How does a small helical protein hold on to a surface that is partly oily and partly charged? That is the problem posed by this site on a DHH family phosphoesterase from Alloprevotella, where hydrophobic side chains lie among polar ones on neighbouring helices. Covering a hydrophobic group is generally favourable, but a polar group that loses its water needs a new partner.

The target sequence is: DKDKIYRNVYNNYSVDRLRLEGYILHDKLQFYANNHASIFTLTREEMQRFHFKRGDAEGIVNMPLQVKGMRLSISLCEDTERDVIRVSLRSVDDFPCNKMAQTFFNGGGHLNASGGELACSLADAIKKAEEAIEVFSDLL

The starting design, a 65-residue minibinder, is: SMVALLRRLIRQVEREIARLQALLASGEGGDPAEIRAEIASDRWVRRFLQRRLRRAQAEAARRQQ

Folding the sequences together gives this model.
Amino acid sequence: DKDKIYRNVYNNYSVDRLRLEGYILHDKLQFYANNHASIFTLTREEMQRFHFKRGDAEGIVNMPLQVKGMRLSISLCEDTERDVIRVSLRSVDDFPCNKMAQTFFNGGGHLNASGGELACSLADAIKKAEEAIEVFSDLL
Amino acid sequence: SMVALLRRLIRQVEREIARLQALLASGEGGDPAEIRAEIASDRWVRRFLQRRLRRAQAEAARRQQ
Repeated sequence: DKDKIYRNVYNNYSVDRLRLEGYILHDKLQFYANNHASIFTLTREEMQRFHFKRGDAEGIVNMPLQVKGMRLSISLCEDTERDVIRVSLRSVDDFPCNKMAQTFFNGGGHLNASGGELACSLADAIKKAEEAIEVFSDLL
Repeated sequence: SMVALLRRLIRQVEREIARLQALLASGEGGDPAEIRAEIASDRWVRRFLQRRLRRAQAEAARRQQ
């Protein structure tokens, strides 16, 4: 029964997903207001707490772009299986987050939606993202 | 320093361009049009970083005057 399968997946996913969204938006965002950018992070422990699924962060990473003047949003999430930090970037207008991903995050993608990976600690990933924001600040 | 960081990033992108050029020449890297597009993107990044570097160097020179 397609309707029953759809509802069960959608309903279960949406409760934990909604709570994760609230947690990130309230507690995990770091704003870099002078550069119109934000970073949020998630640890494995936080992901376990909310039953995180791959792809949950992608939908949430767009939300800080709703803040007036914001041009770039970055998520830094510990991978649940590999010892890497997964990076997602979203931007608006002509800010080329794919170039930032290529330069700093071993990645790439589209002009306004890109990603990458870092083989480092979450603390070092934060430093690298802050460095990236500074290097690209002329475009922000 | 910002100068040191930018020089390191420029060397990094130059190595990637060289790798892609070798891949293109070998014929073994998949679609040549996609490889050329990646090279063009990396060249854009190099130009951006070079401009950023020149400004950082000029600012340092002004502080010595």

Every structure here, and every gain, loss or neutral effect, is computed rather than measured.

The target offers a hydrophobic patch of Phe104, Val135, Phe136 and Leu139, flanked by Lys99, Gln102 and Thr103 and by the acidic Glu131, Glu134 and Asp138. Mutations are always in the binder. Each trial is compared with the parent sequence, the best design so far, which at first is the starting design.

## Trial 1: Leu5 and Leu49

Would you expect Leu5 to Met with Leu49 to Ala to improve, impair or maintain binding? They likely impair it. On the binder's first helix, Leu5 rests on the target's Glu131, and Met also reaches Phe104 and Val135. On the second, Ala49 gives up a faint touch on Val135. The binder shifts, and its Gln12 and Ser41 lose hydrogen bonds to the target's Thr103 backbone and Lys99. The shift may cost more than the reach earns, though neither mutation can be blamed alone.

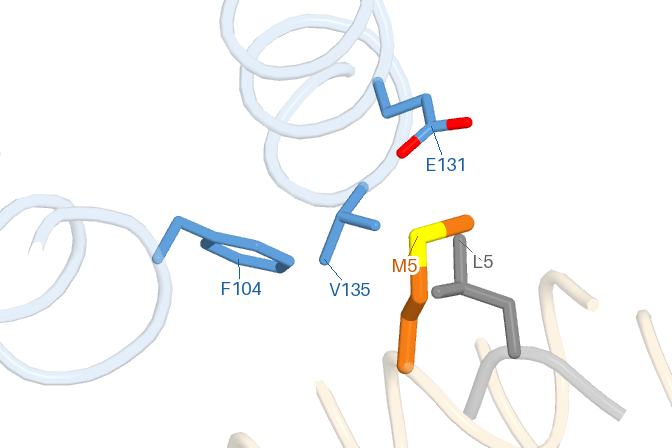
Leu5 to Met beside Phe104, Glu131 and Val135, with the old side chain gray, the new one orange and target residues blue. Dashes in these pictures mark polar contacts in a single prediction; some don't hold up in repeat predictions, and the text doesn't count them.

## Trial 2: Glu16

Is Glu16 to Tyr predicted to strengthen or weaken binding? To weaken it. Glu16, on the first helix, has no steady partner, whereas Tyr lies against the target's Gln102 and hydrogen-bonds to its backbone. The binder's Glu38 and Asp42 gain salt bridges to Lys99, but its Trp44 leaves that lysine. Perhaps the ring's contact outweighs these additions.

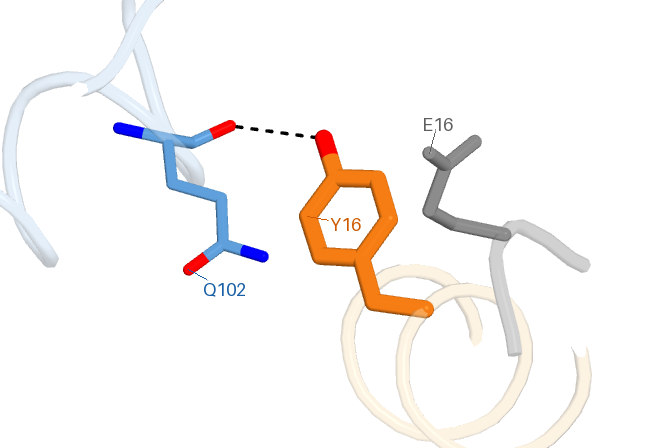
Glu16 to Tyr beside the target's Gln102.

## Trial 3: Leu5 and Trp44

Can you tell whether Leu5 to Thr with Trp44 to Pro improves or worsens binding? The prediction is far worse, with no reliable placement of the binder. Thr shortens the side chain facing the target's Glu131, while Pro removes the ring lying on Lys99 and tends to kink a helix. Either could contribute.

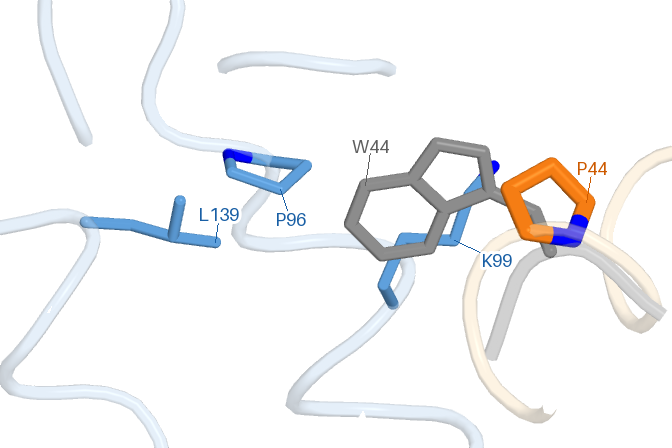
Trp44 to Pro, laid onto the parent's pose, near the target's Pro96, Lys99 and Leu139.

## Trial 4: Phe48

Would you call Phe48 to Trp a gain, a loss or neutral? A large predicted loss. Both rings reach from the second helix to the target's Val135, Phe136 and Leu139, so the contacts do not explain it. Possibly the larger indole fits this patch less well.

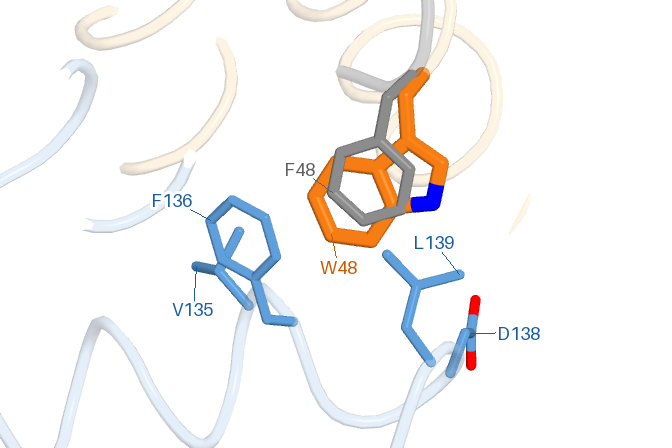
Phe48 to Trp among the target's Val135, Phe136, Asp138 and Leu139.

## Trial 5: Glu38

Is Glu38 to Asp likely to strengthen binding? No, it is probably neutral, and the parent sequence stays. This second-helix position keeps its charge, and neither acid holds a steady contact with the target.

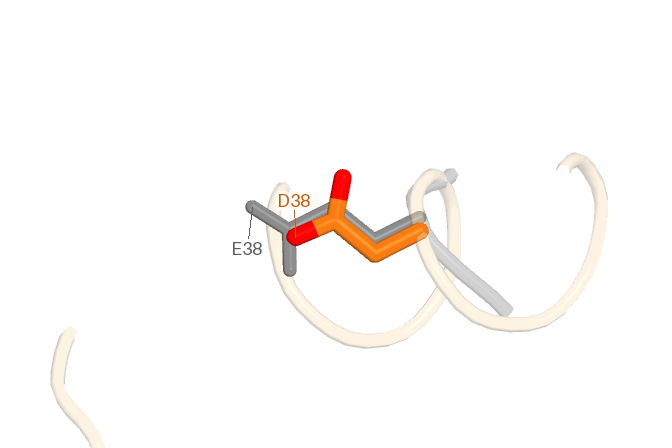
Glu38 to Asp, with no target residue close enough to draw.

## Trial 6: Leu49 and Arg55

Do Leu49 to Ile and Arg55 to Tyr together improve, impair or maintain binding? They likely impair it severely. Position 49 swaps a light touch on the target's Val135 for one on Thr103. Further along the second helix, Arg55 pairs with the target's Asp138, while Tyr finds no lasting partner. The lost salt bridge is a tempting culprit, but this pair cannot establish that.

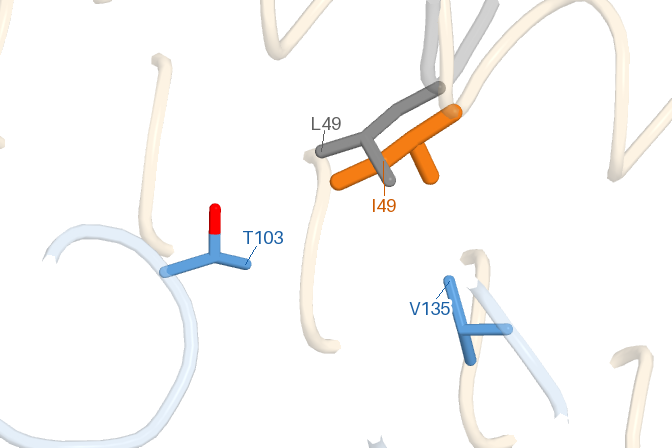
Leu49 to Ile near the target's Thr103 and Val135.

## Trial 7: Leu5

Is Leu5 to Ile predicted to strengthen or weaken binding? Neither; predicted binding stays about the same, and the mutation is not kept. Ile, equally large and oily, still rests on the target's Glu131. The binder's Arg8 gains a salt bridge to that glutamate and Leu9 reaches Val135, without evident benefit.

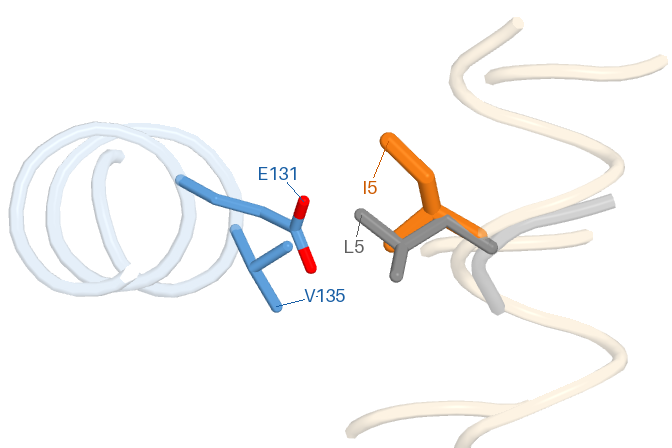
Leu5 to Ile beside the target's Glu131 and Val135.

## Trial 8: Leu5 and Arg55

Can you tell whether Leu5 to Ile with Arg55 to Ile improves or worsens binding? Neither; the prediction looks neutral, so the parent sequence stands. Ile5 behaves as before. Ile55 only brushes the target's Asp138, against which the binder's Arg52 now settles. The Arg55 salt bridge therefore seems dispensable here, and its loss alone is unlikely to explain trial 6.

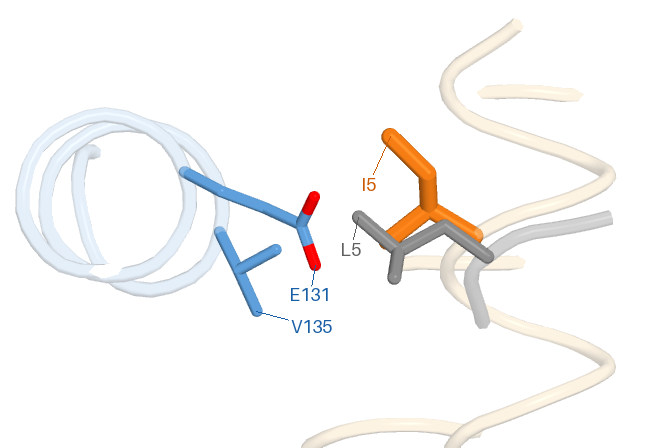
Leu5 to Ile in the double mutant, beside the target's Glu131 and Val135.

## Trial 9: Phe48 and Leu49

Is Phe48 to Ile with Leu49 to Glu a gain, a loss or neutral? A heavy predicted loss, leaving no trustworthy model of the complex. Ile removes the ring covering the target's Val135, Phe136 and Leu139, and Glu puts a charge beside that oily patch. Both are plausible costs.

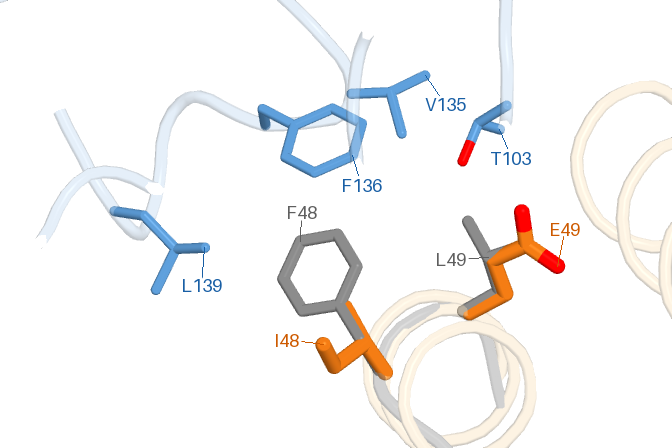
Phe48 to Ile and Leu49 to Glu, laid onto the parent's pose, near the target's Thr103, Val135, Phe136 and Leu139.

## Trial 10: Leu5 and Ser41

Are Leu5 to Phe and Ser41 to Gln together likely to strengthen binding? No, they probably weaken it greatly, and the binder's position becomes uncertain. Ser41, on the second helix, hydrogen-bonds to the target's Lys99 and Gln102. A longer Gln might overshoot those partners, or Phe might crowd Glu131.

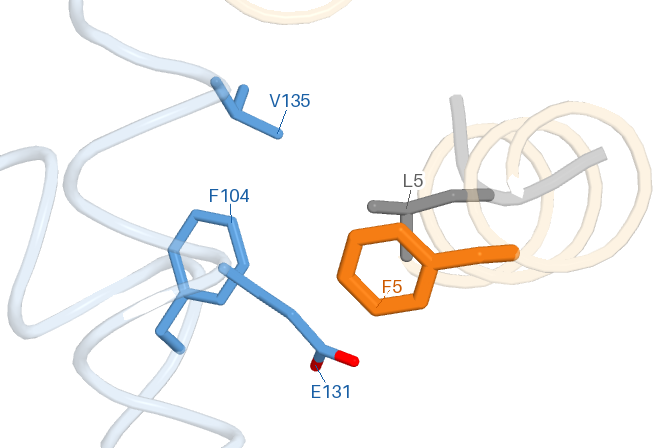
Leu5 to Phe near the target's Phe104, Glu131 and Val135.

## Trial 11: Trp44

Does Trp44 to Pro alone improve, impair or maintain binding? It likely impairs it sharply. The ring's contact with the target's Lys99 disappears, and new salt bridges to that lysine from the binder's Glu38 and Asp42 do not compensate. Proline also lacks the backbone NH that a helix uses, so distortion may add to the cost. This mutation could by itself account for the decline in trial 3.

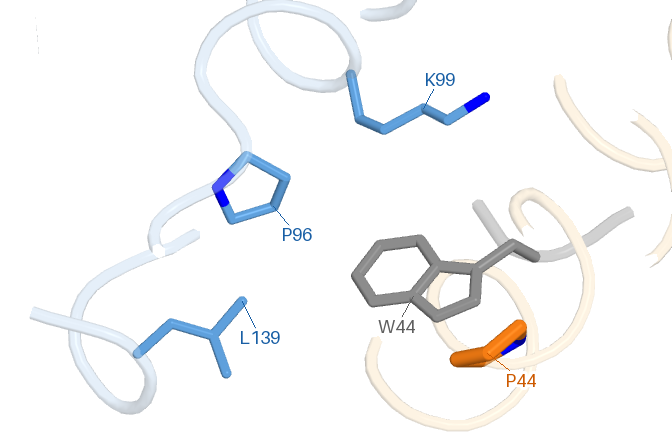
Trp44 to Pro near the target's Pro96, Lys99 and Leu139.

## Trial 12: Leu5

Is Leu5 to Gln predicted to strengthen or weaken binding? To weaken it greatly. Gln still lies on the target's Glu131, but the binder's Arg52 loses its hydrogen bond to the Val135 backbone. Since Ile is tolerated, position 5 seems to prefer a hydrocarbon side chain, even next to an acid.

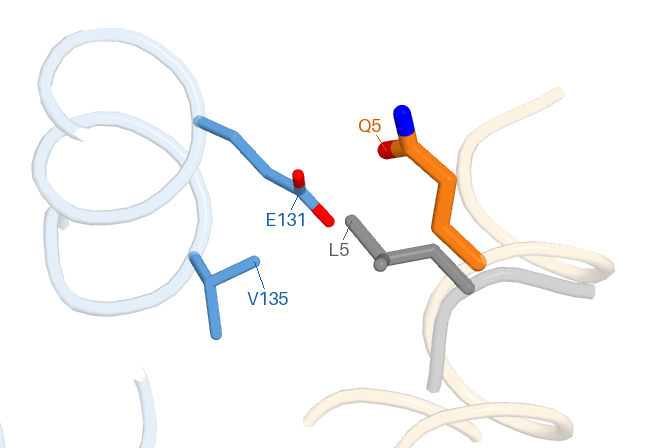
Leu5 to Gln beside the target's Glu131 and Val135.

## Trial 13: Leu6

Can you tell whether Leu6 to Trp improves or worsens binding? It is predicted to worsen it drastically, and no dependable arrangement emerges. Leu6 sits on the first helix against the target's Val135, where there may be too little room for an indole.

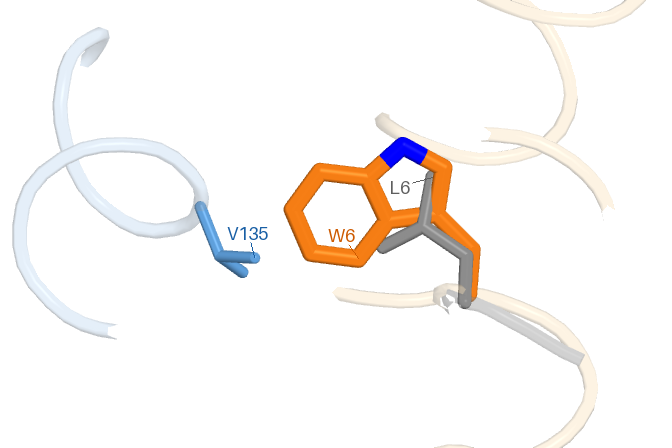
Leu6 to Trp, laid onto the parent's pose, beside the target's Val135.

## Trial 14: Leu9

Would you call Leu9 to Gln a gain, a loss or neutral? A large computed loss. From the first helix, Leu9 covers the target's Thr103 and Phe104. Gln keeps only Phe104, and although the binder's Leu49 moves onto Thr103, its Gln12 loses the hydrogen bond there. An amide is probably a poor match for so oily a setting.

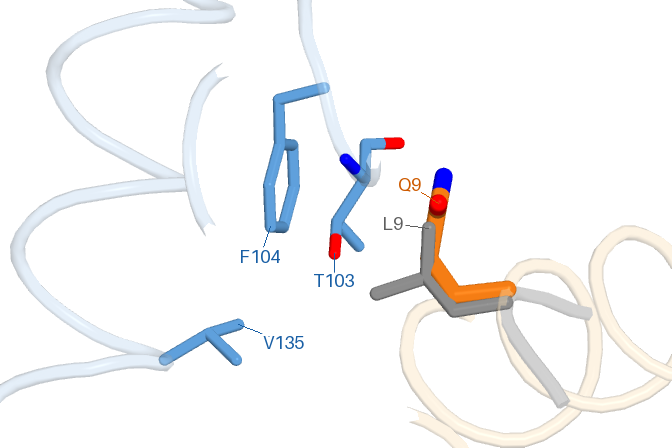
Leu9 to Gln near the target's Thr103, Phe104 and Val135.

## Trial 15: Phe48 and Leu49

Are Phe48 to Ile and Leu49 to Asp together likely to strengthen binding? No, they probably weaken it severely, with no credible docking. As in trial 9, the target's hydrophobic patch loses a ring and gains an acidic neighbour. Shortening the acid rescues nothing, and the two effects remain entangled.

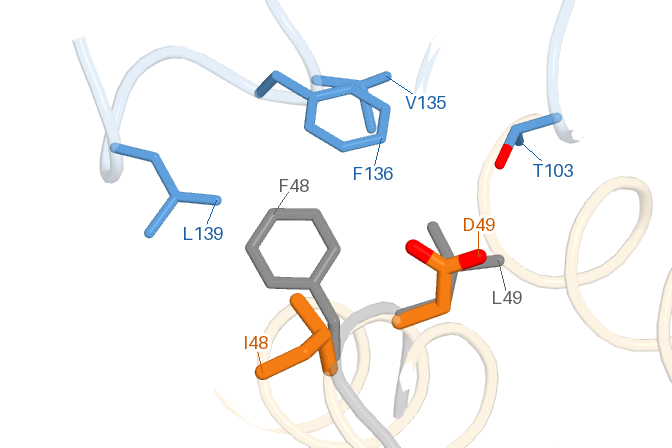
Phe48 to Ile and Leu49 to Asp, laid onto the parent's pose, near the target's Thr103, Val135, Phe136 and Leu139.

## Trial 16: Asp42

Does Asp42 to Ser improve, impair or maintain binding? It likely improves it, and this variant becomes the parent sequence. Asp42, on the second helix, merely grazes the target's Gln102. Ser hydrogen-bonds to it, and the binder's Val45 now reaches Thr103. A small neutral hydroxyl is cheaper to strip of water than a carboxylate, which may let the helix settle closer.

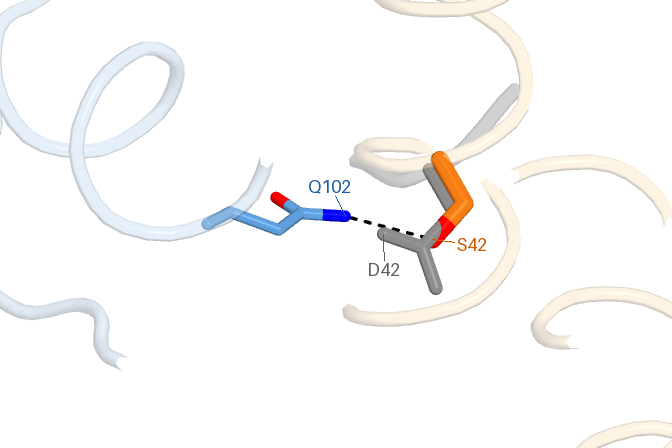
Asp42 to Ser beside the target's Gln102.

## Trial 17: Leu6 and Arg52

Is Leu6 to Tyr with Arg52 to Asn predicted to strengthen or weaken binding? To weaken it, so the Ser42 parent stays. Tyr keeps the contact with the target's Val135. Arg52 lightly touches Glu134, Val135 and Asp138 in this parent, and Asn no longer reaches Glu134. The binder's Leu5 and Leu9 move onto Val135, while Met2 leaves it and Leu9 leaves Thr103. Added bulk or the missing positive charge could be responsible.

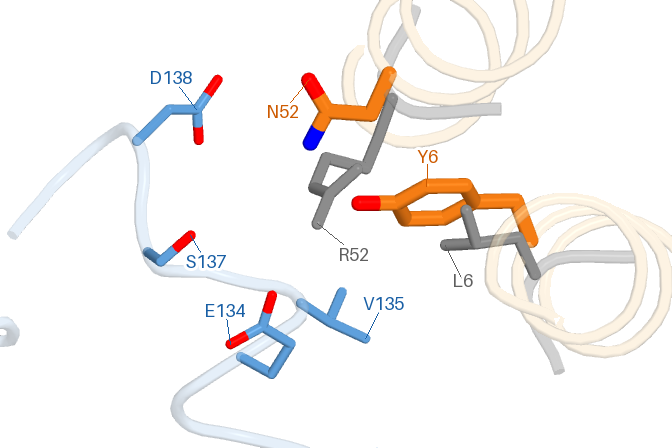
Arg52 to Asn and Leu6 to Tyr near the target's Glu134, Val135, Ser137 and Asp138.

## Trial 18: Leu6 and Val45

Can you tell whether Leu6 to Val with Val45 to Ile improves or worsens binding? The pair is predicted to improve it, and both are kept. The smaller Val6 draws back from the target's Val135, which the binder's Leu9 and Arg52 now press against. Ile45 retains Lys99 and Thr103 and extends to Gln102, while the binder's Arg55 gains a hydrogen bond to Ser137. Trimming one helix and filling out the other may seat the binder better, but the credit cannot be divided.

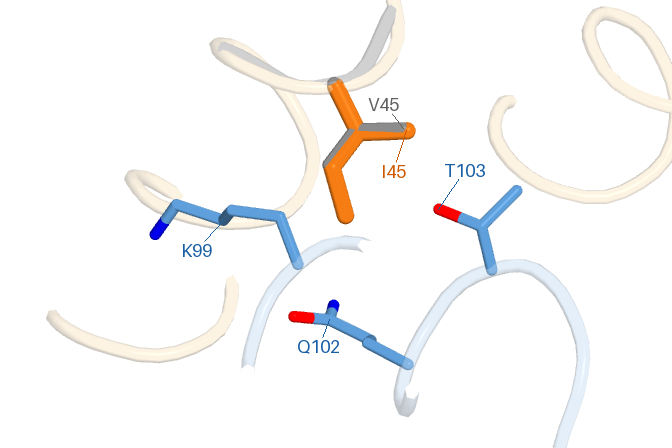
Val45 to Ile among the target's Lys99, Gln102 and Thr103.

## What the predictions favor

The best design carries Leu6 to Val, Asp42 to Ser and Val45 to Ile. Its interface is modelled with confidence, and it is predicted to bind far better than the starting design.

Its sequence is: SMVALVRRLIRQVEREIARLQALLASGEGGDPAEIRAEIASSRWIRRFLQRRLRRAQAEAARRQQ

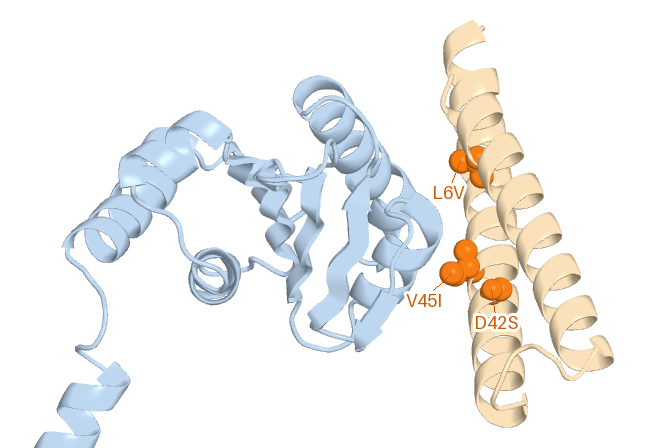
The final complex, with the target pale blue, the binder pale orange and the side chains that differ from the start as orange spheres.

So what does this target want? The predictions favor closely fitted hydrophobic cover: the binder's Phe48 on Val135, Phe136 and Leu139, Leu9 on Thr103, Phe104 and Val135, and Leu or Ile at position 5, with Met2 nearby and a modest side chain at 6. Around the target's Lys99 and Gln102, they favor small hydroxyls at binder positions 41 and 42, backed by Trp44 and Ile45, while Gln12 holds the Thr103 backbone. The binder's Arg52 and Arg55 complement the acidic edge, though Arg55 appears replaceable.

The predictions argue against Trp at 6 or 48, Gln at 5 or 9, Tyr at 16, Pro at 44, and Ile48 combined with an acid at 49. Extra salt bridges appear in both neutral and poorer variants, so they seem no substitute for a good fit.